# Side-chain changes at a nanobody interface with phosphoglycerate mutase

A protein surface that mixes aliphatic and aromatic side chains with polar and charged groups poses two problems at once. A binder must cover the nonpolar parts closely, and it must replace the hydrogen bonds that the polar parts lose when water is displaced. The site considered here, formed by helices, strands and loops of phosphoglycerate mutase from Euarchontoglires, is such a surface. The binder was a nanobody of 117 residues.

Target sequence: MAAYKLVLIRHGESAWNLENRFSGWYDADLSPAGHEEAKHSGQVLRDAGYEFDICFTSVLKRAIRTLWTVLDAIDQMWLLVVRTWRLNERHYGGLTGLNKAETAAKHGEAQDRRYADLTEDQLPSCESLKDTIARALPFWNEEIVPQIKEGKRVLIAAHGNSLRGIINHLEGLSEEAIMELNLPTGIPIVYELSRETHAVPGR

Starting nanobody sequence: QWQLVESGGGLVQAGGSLRLSCTASGFTISIYGMGWYRQTAGNEREWVAFIVFGGRIHYADSVKGRFTISRDNAKNTVYLQMNSLKPEDTAVYYCAARGLILGDESWGQGTPVTVSS

The predicted pose of the binder on its target:
């Protein structure tokens, strides 16, 4: 059994992912393919013998159902699940529901590929990627990291942009690599260490 | 006293090899991401190689195939094996540790590497 375990999963395909639309805080559900992705993700974890102690997710349906499907597959439906808006997808404001390709053709690709903030004139009423990361950070630092440091095995099911800051930090990627990072739906990203490599207490 | 101490730098001819070591004291590297960066005079630090918490490894394109990063958690040490060195690799090499908390970074003082032609 690993001394430290963290698994991150971007939710399975949603109905609006299938339609290539900005979802954000609109509570789009998983597509049929998204349900199958979540089931497969759970089967991969089950076959690898993964078990967890606590789970975190957003308050959006597609992330919660992905988590439920994984927990069902690994036979741990009883786990504590903590839901938080801080792990919600990037809020897309006025872009919500628009087709991504049509929006890029009309306004340029900069609105679709963002690492840095854009001015209010470019993205009125939207979160930037930085805004999304900034509201997720306190929860990661104050609520999730302590669980990991206590030796709990942690599972997180959330969204592409809300996970991006955490993944970038843990992976040590350049800013350019972050901009190009594609987080596939339903693929677990695993961080674990063996029990023989104990941490020094107090940090 | 949380410290990272680099060693193994020096002068080497082009085509040669060096092995850098970075030993941590005051904390255990096992739950940290560990990396190497380098800096030439007047420039920003450049990312070179990184071992993710959990073992995945990333390299900058400029060193891929020539440099190998590894860690030994029992010795609390991370290594950078540098082969086929070029004059462009001349820099001060810094070891870095990234904790789980965003912004939790520790840096060594650096070890100079000079590659002569």
């Amino acid at each position: 059994m690993a001394a430290y375990k963290l698994v991150l999963i971007r939710h399975g395909e949603s109905a609006w992912n299938l339609e290539n639309r900005f979802s954000g805080w609109y509570d789009a559900d998983l597509s049929p393919a998204g349900h199958e992705e979540a089931k497969h993700s759970g089967q991969v974890l089950r076959d690898a013998g993964y078990e967890f102690d606590i789970c975190f997710t957003s308050v959006l349906k597609r992330a919660i159902r992905t988590l439920w499907t994984v927990l069902d597959a690994i036979d741990q439906m009883w786990l504590l699940v903590v839901r938080t808006w801080r792990l919600n997808e990037r809020h897309y404001g006025g872009l919500t529901g628009l087709n991504k390709a049509e929006t890029a053709a009309k306004h340029g690709e900069a609105q679709d590929r963002r690492y840095a903030d854009l001015t209010e004139d470019q993205l009125p009423s939207c979160e930037s990627l930085k805004d999304t990361i900034a509201r997720a950070l306190p929860f990661w630092n104050e609520e999730i990291v302590p669980q990991i440091k206590e030796g709990k095995r942690v599972l997180i099911a959330a969204h592409g942009n809300s996970l991006r800051g955490i993944i970038n930090h843990l992976e040590g990627l350049s800013e350019e690599a972050i901009m190009e990072l594609n987080l596939p739906t339903g693929i677990p990203i695993v961080y674990e260490l063996s029990r023989e490599t104990h941490a020094v207490p107090g940090r | 006293q949380w410290q990272l101490v680099e060693s193994g730098g020096g002068l080497v001819q082009a085509g040669g090899s060096l092995r850098l070591s970075c030993t941590a004291s005051g904390f255990t590297i096992s739950i940290y991401g560990m990396g190497w960066y380098r800096q030439t005079a007047g420039n920003e630090r450049e990312w070179v190689a990184f071992i993710v918490f959990g073992g995945r490894i990333h390299y900058a394109d400029s060193v891929k195939g020539r440099f190998t990063i590894s860690r030994d958690n029992a010795k609390n040490t991370v290594y950078l094996q540098m082969n086929s060195l070029k004059p462009e690799d001349t820099a001060v090499y810094y070891c870095a540790a990234r904790g789980l908390i965003l912004g939790d970074e520790s840096w060594g003082q650096g070890t100079p590497v000079t590659v002569s032609s």

All structures and outcomes described here were computed, and none was measured. Residues are numbered sequentially along each chain, not by an antibody scheme.

In the starting model, the nanobody's CDR2 lay against target Glu171, Gly172 and Tyr191, its CDR3 ran along the helical residues from Leu137 to Ile148 and past His169, and its CDR1 reached Tyr4. Each mutant was made from, and compared with, the best design up to that point, called the current lead.

## 1. S30T

Ser30 in CDR1, which only grazed target Leu193, was changed to threonine. After S30T, the predicted affinity for the target was about the same, and the change was not kept.

With its extra methyl group, Thr30 rested on target Tyr4 and Leu193. CDR2 added contacts with target Leu170 and Glu171, but binder Phe53 lost its contact with Tyr4. These gains and losses may have roughly cancelled.

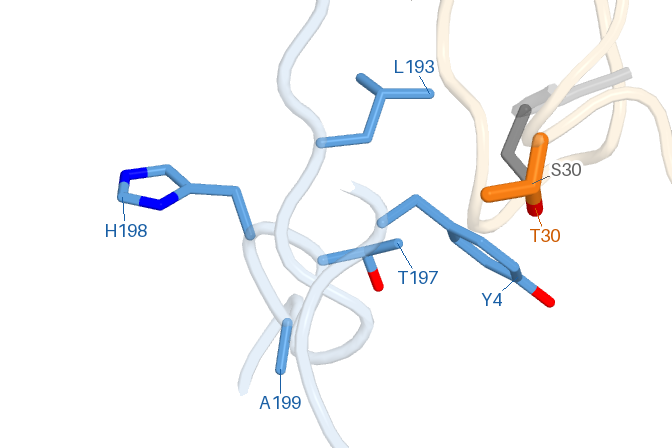
S30T beside target Tyr4, Leu193, Thr197 and His198, with the old side chain in gray, the new one in orange and target residues in blue. In every panel, a dashed line is a polar contact in that particular model; the description keeps to bonds found in a majority of the models.

## 2. G99T + I101F

Both CDR3 residues changed here, Gly99 and Ile101, had hydrogen-bonded through their backbones to target His169, and Ile101 had also lain against Asn141 and Val145. G99T + I101F was predicted to render the binder less potent at binding the target, so the starting design remained the lead.

Neither new residue could be placed reliably. Added bulk may have crowded a loop whose backbone approached the target closely, but the two effects could not be separated.

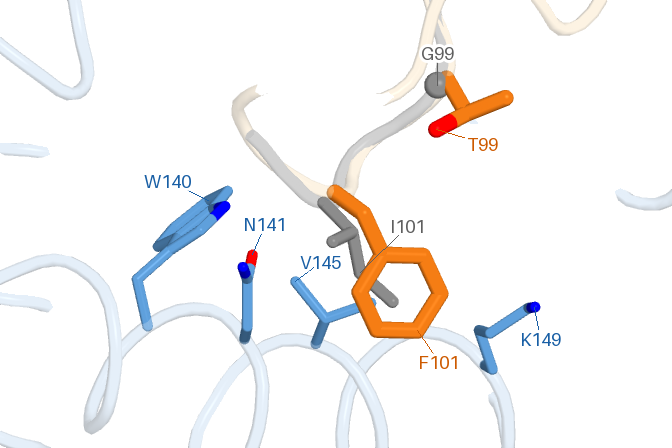
G99T + I101F with target Trp140, Asn141, Val145 and Lys149.

## 3. L102Y

Leu102 of CDR3, replaced here by tyrosine, had packed against target Leu137 and His169 while its backbone bonded to Asn141. The L102Y mutant was modelled as a stronger binder than the current lead and took its place.

Tyr102 kept the same partners, and the backbone of binder Leu100 gained a hydrogen bond to target His169. The flat ring may have covered Leu137 and His169 better than a branched chain, helping to seat the adjoining backbone.

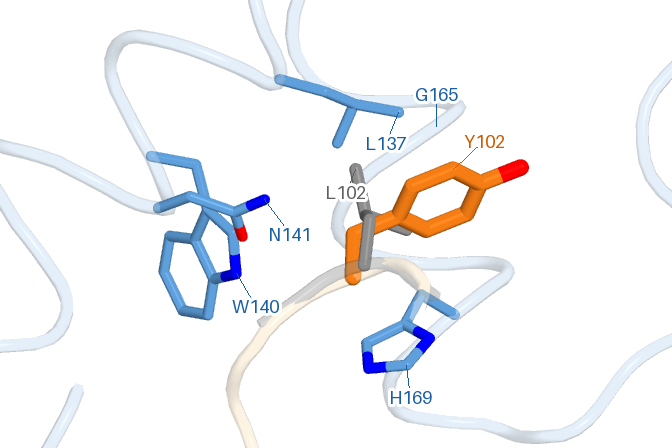
L102Y among target Leu137, Trp140, Asn141 and His169.

## 4. L100W

Tryptophan was substituted for Leu100 in CDR3, whose side chain had touched target Val145 and Ile148 and whose backbone had bonded to Trp140 and His169. In the calculation, L100W made the binder stickier toward the target, and it was carried forward with L102Y.

Trp100 retained Val145 and Ile148 as partners and also packed against target Tyr4, Leu6, Trp140, Leu170, Tyr191 and Leu193. The indole probably filled a hydrophobic pocket between helices and strands that leucine had only partly occupied. Elsewhere, binder Trp47 and His58 reached target Leu173 and binder Arg98 bonded to the His169 backbone, while binder Arg56 lost its bond to the backbone of target Val190.

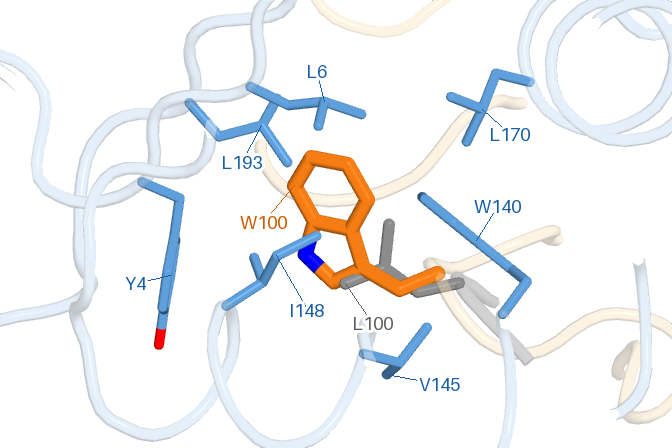
L100W with target Tyr4, Leu6, Trp140, Val145, Ile148, Leu170 and Leu193.

## 5. V52H

Val52 in CDR2 had sat against target Glu171 and Tyr191 and was changed to histidine. In the prediction, V52H appeared severely detrimental to binding, and valine was retained.

His52 touched the same two residues, and binder Trp47 lost contact with target Leu173. So small a difference did not explain the size of the effect. One possibility is that a larger, polar ring was costly to bury in a space suited to valine.

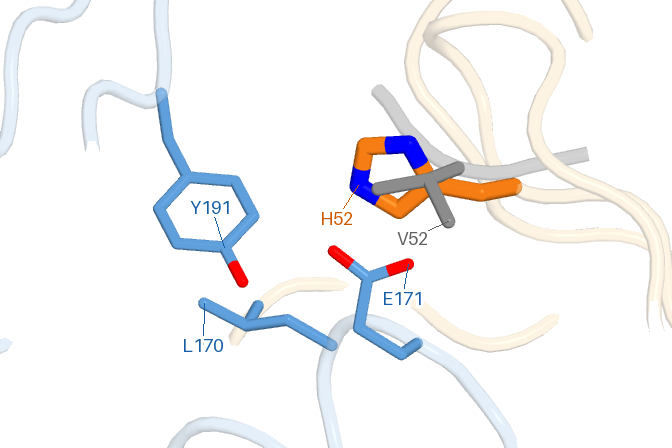
V52H next to target Leu170, Glu171 and Tyr191.

## 6. G54R

Arginine was introduced at Gly54 of CDR2, which had made only glancing contact with target Glu192 and Leu193. Under G54R, the computed affinity moved sharply downward, and the lead stayed as it was.

The model gave no dependable position for Arg54, and thus no evidence of a salt bridge to Glu192. A long, charged side chain may have been hard to accommodate so near the target strand.

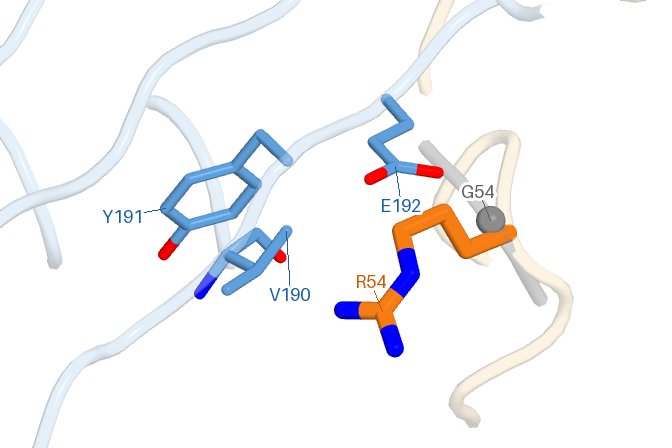
G54R, superimposed on the earlier design's pose, with target Val190, Tyr191 and Glu192.

## 7. F53R

In the current lead, Phe53 of CDR2 rested on target Leu170 and Leu193, and this mutant carried arginine instead. After F53R, the predicted affinity for the target was far lower, so the change was dropped.

The placement of Arg53 was uncertain. The likely cost was the exchange of a nonpolar ring for a charged group beside two leucines, whose side chains could not compensate it for lost water.

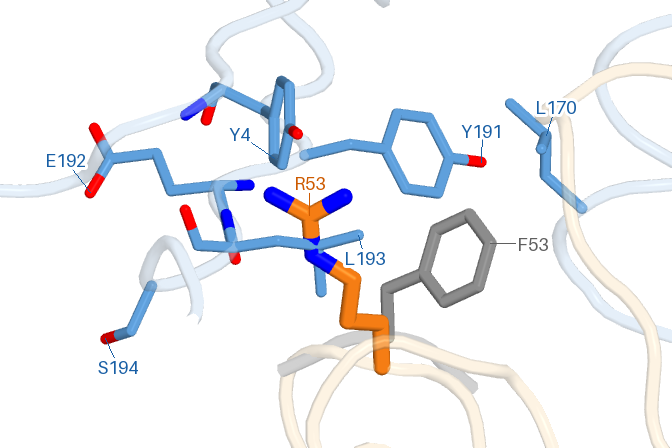
F53R, overlaid on the earlier design's pose, with target Tyr4, Leu170, Tyr191, Glu192 and Leu193.

## 8. I101A

Ile101 in CDR3, which contacted target Asn141 and Val145 and bonded through its backbone to His169, was shortened to alanine. I101A rendered the binder more potent at binding the target in the model, and the mutant became the lead.

Ala101 gave up Asn141 but kept the Val145 contact and the backbone bond. Binder Arg56 also regained its hydrogen bond to the backbone of target Val190. This position seemed to contribute largely through its main chain, and a small side chain may have let the loop settle with less crowding.

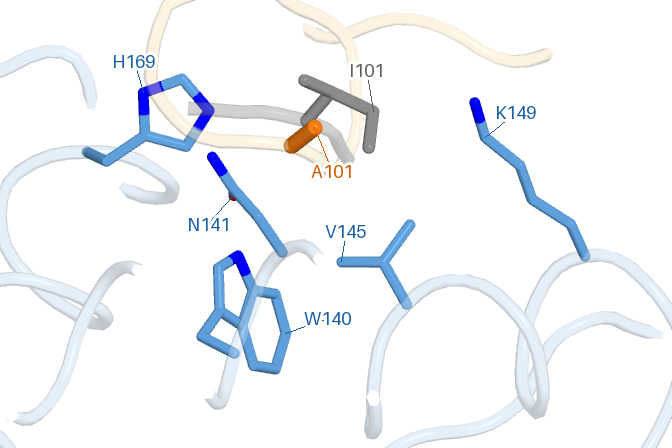
I101A with target Trp140, Asn141, Val145, Lys149 and His169.

## 9. W100Y + A101N

Two CDR3 neighbours were changed together. Trp100 had occupied the pocket lined by target Leu6, Trp140, Val145, Ile148, Leu170, Tyr191 and Leu193, and Ala101 had touched Val145. The W100Y + A101N mutant was predicted to be a much weaker binder than the current lead and was set aside.

Tyr100 touched target Tyr4, Val145, Ile148 and Leu193 but did not pack against Leu6, Trp140, Leu170 or Tyr191. Asn101 traded the Val145 contact for a hydrogen bond to target Lys149, and binder Phe53 parted from Tyr191. The backbone bonds at both positions survived, which pointed to poorer nonpolar packing as the cause, although neither change was tested alone.

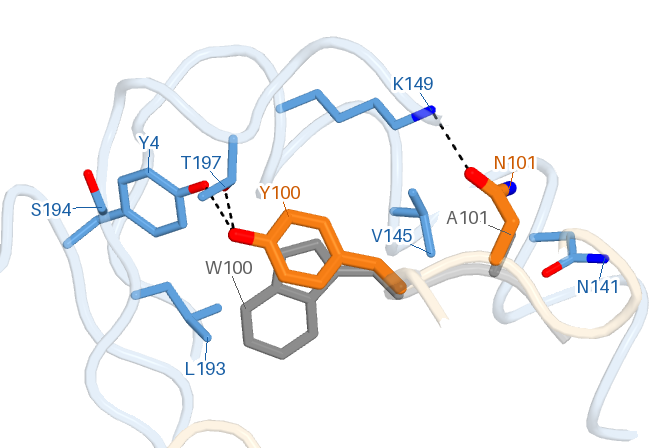
W100Y + A101N with target Tyr4, Asn141, Val145, Lys149 and Leu193.

## 10. I31P + G54N

This mutant altered both CDR1 and CDR2. In the current lead, Ile31 brushed target Tyr4 and Leu193, and Gly54 shared a main-chain hydrogen bond with target Glu192. I31P + G54N appeared beneficial to predicted binding, and both changes were carried forward.

Pro31 packed against target Met1 and Tyr4, whereas Asn54 lacked the Glu192 bond and only skimmed Tyr191. Binder Arg56 gained packing against target Glu171, while binder Tyr37, Trp47 and Val52 lost contacts with target Gly172, Leu173 and Tyr191, respectively. Proline may have stiffened CDR1 in a useful shape, but the gain could be assigned only to the pair.

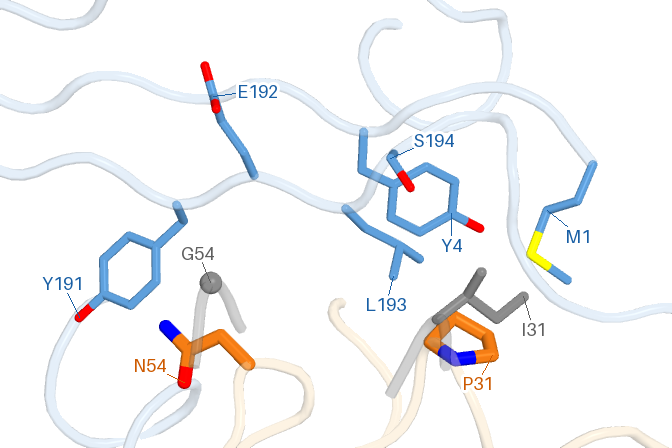
I31P + G54N with target Met1, Tyr4, Tyr191, Glu192 and Leu193.

## 11. F53P

Phe53 of CDR2, which by now lay across target Tyr191, Glu192 and Leu193, was changed to proline. As modelled, F53P left the binder less sticky toward the target, and phenylalanine stayed.

Pro53 made only a marginal contact with target Tyr4, and binder Trp100 lost its packing against target Leu6 and Tyr191. The phenyl ring therefore seemed both to cover the target strand and to help keep the tryptophan seated, though proline's backbone constraint may also have mattered.

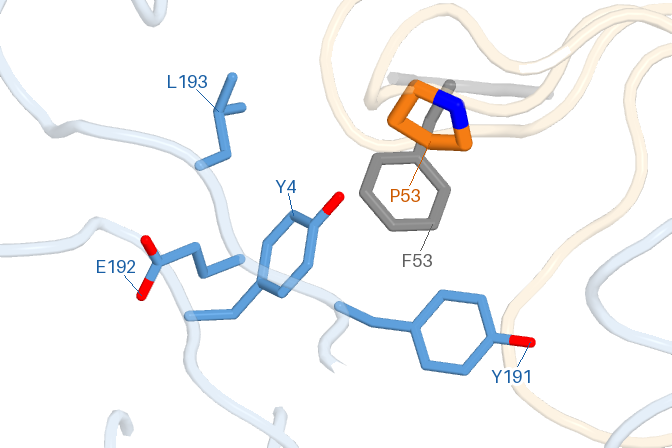
F53P beside target Tyr4, Tyr191, Glu192 and Leu193.

## 12. W100L + A101G

Binder Trp100, which spanned the target pocket from Val145 and Ile148 to Tyr4 and Tyr191, was returned to leucine, and Ala101, which touched target Val145, became glycine. Under W100L + A101G, the expected affinity fell steeply, and the lead was unchanged.

The backbone hydrogen bonds persisted, but Leu100 packed only against Val145 and Ile148, and Gly101 lost the Val145 contact. The nanobody also shifted on the target, and its Pro31 left target Tyr4. A partly emptied pocket would agree with mutant 4, while glycine may have added a cost by loosening the loop.

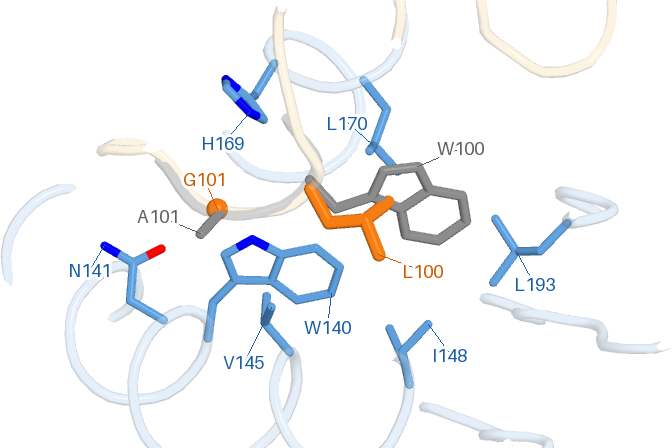
W100L + A101G with target Trp140, Val145, Ile148, His169 and Leu170.

## 13. T28A

Alanine replaced Thr28 of CDR1, which had lightly touched the target loop residues His198, Val200 and Pro201. After T28A, the computed affinity was essentially unchanged, and the lead kept threonine.

Ala28 made no lasting contact with the target. The faint contacts of threonine at this edge of the interface had probably contributed little.

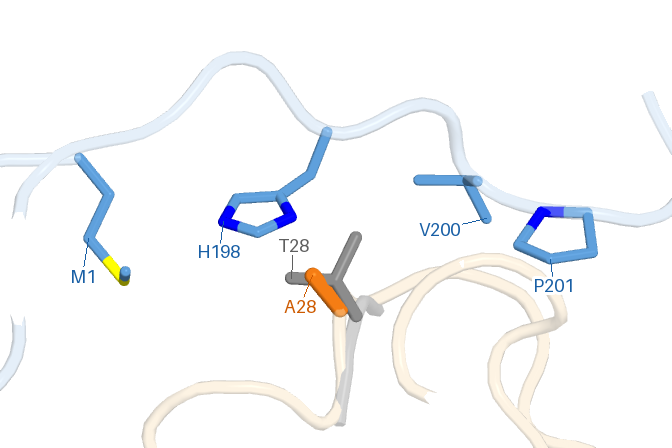
T28A with target Met1, His198, Val200 and Pro201.

## 14. S30N

Ser30 in CDR1, in slight contact with target Met1, Leu193, Thr197 and His198, was changed to asparagine. S30N was predicted to render the binder neither appreciably more nor less potent, and it was not adopted.

Asn30 merely grazed target Leu193. Serine, threonine and asparagine had thus fared alike, suggesting a peripheral position tolerant of small polar side chains.

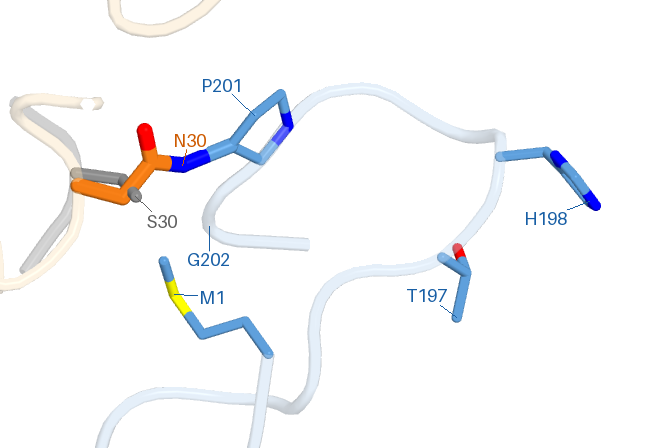
S30N with target Met1, Thr197, His198 and Pro201.

## 15. G99P

Proline was placed at Gly99 of CDR3, whose backbone had hydrogen-bonded to target His169. The G99P mutant was computed to be a far weaker binder than the current lead and was not kept.

No reliable arrangement emerged for Pro99. Proline lacks an amide hydrogen, restricts the backbone and adds bulk, any of which could have disturbed the approach to His169. A need for glycine's small size or flexibility would also fit mutant 2, although threonine was not the only change there.

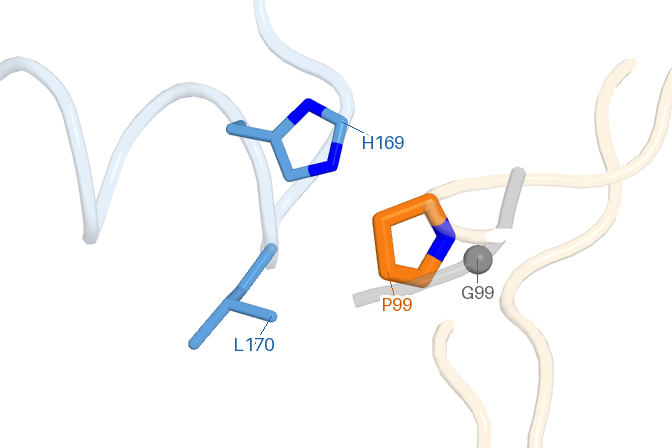
G99P, placed on the earlier design's pose, with target His169 and Leu170.

## The best design and the preferences of the site

The best design was mutant 10, which carried I31P + G54N + L100W + I101A + L102Y. It was predicted to bind far better than the starting nanobody, and its interface was modelled with confidence.

Final nanobody sequence: QWQLVESGGGLVQAGGSLRLSCTASGFTISPYGMGWYRQTAGNEREWVAFIVFNGRIHYADSVKGRFTISRDNAKNTVYLQMNSLKPEDTAVYYCAARGWAYGDESWGQGTPVTVSS

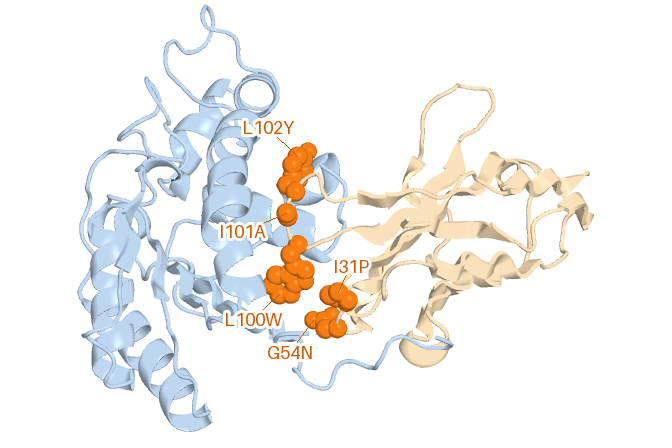
The whole final complex, with the target in pale blue, the binder in pale orange and the side chains that differ from the start as orange spheres.

The predictions favored a CDR3 that alternated small and aromatic residues. Binder Trp100 filled the pocket formed by target Tyr4, Leu6, Trp140, Val145, Ile148, Leu170 and Tyr191, and was flanked in the loop by Gly99 and Ala101. Binder Tyr102 covered target Leu137 and His169, and the backbone of this segment bonded to target Trp140, Asn141 and His169.

In CDR2, the models favored a compact, nonpolar Val52 and an aromatic Phe53, the latter lying on the target strand from Tyr191 to Leu193. Target Glu171 received a salt bridge from binder Arg56, a hydrogen bond from His58 and packing from Phe50, although these positions were never varied. Binder Pro31 and Asn54 were favored as a pair, and the changes tried at positions 28 and 30 made little difference.

The changes to avoid in the binder, by these predictions, were a smaller residue in place of Trp100, proline at 53 or 99, histidine at 52, arginine at 53 or 54, and probably bulk at 101. Overall, the modelled site favored a large aromatic group in its pocket, with small neighbours that left the loop backbone free to reach its hydrogen-bond partners.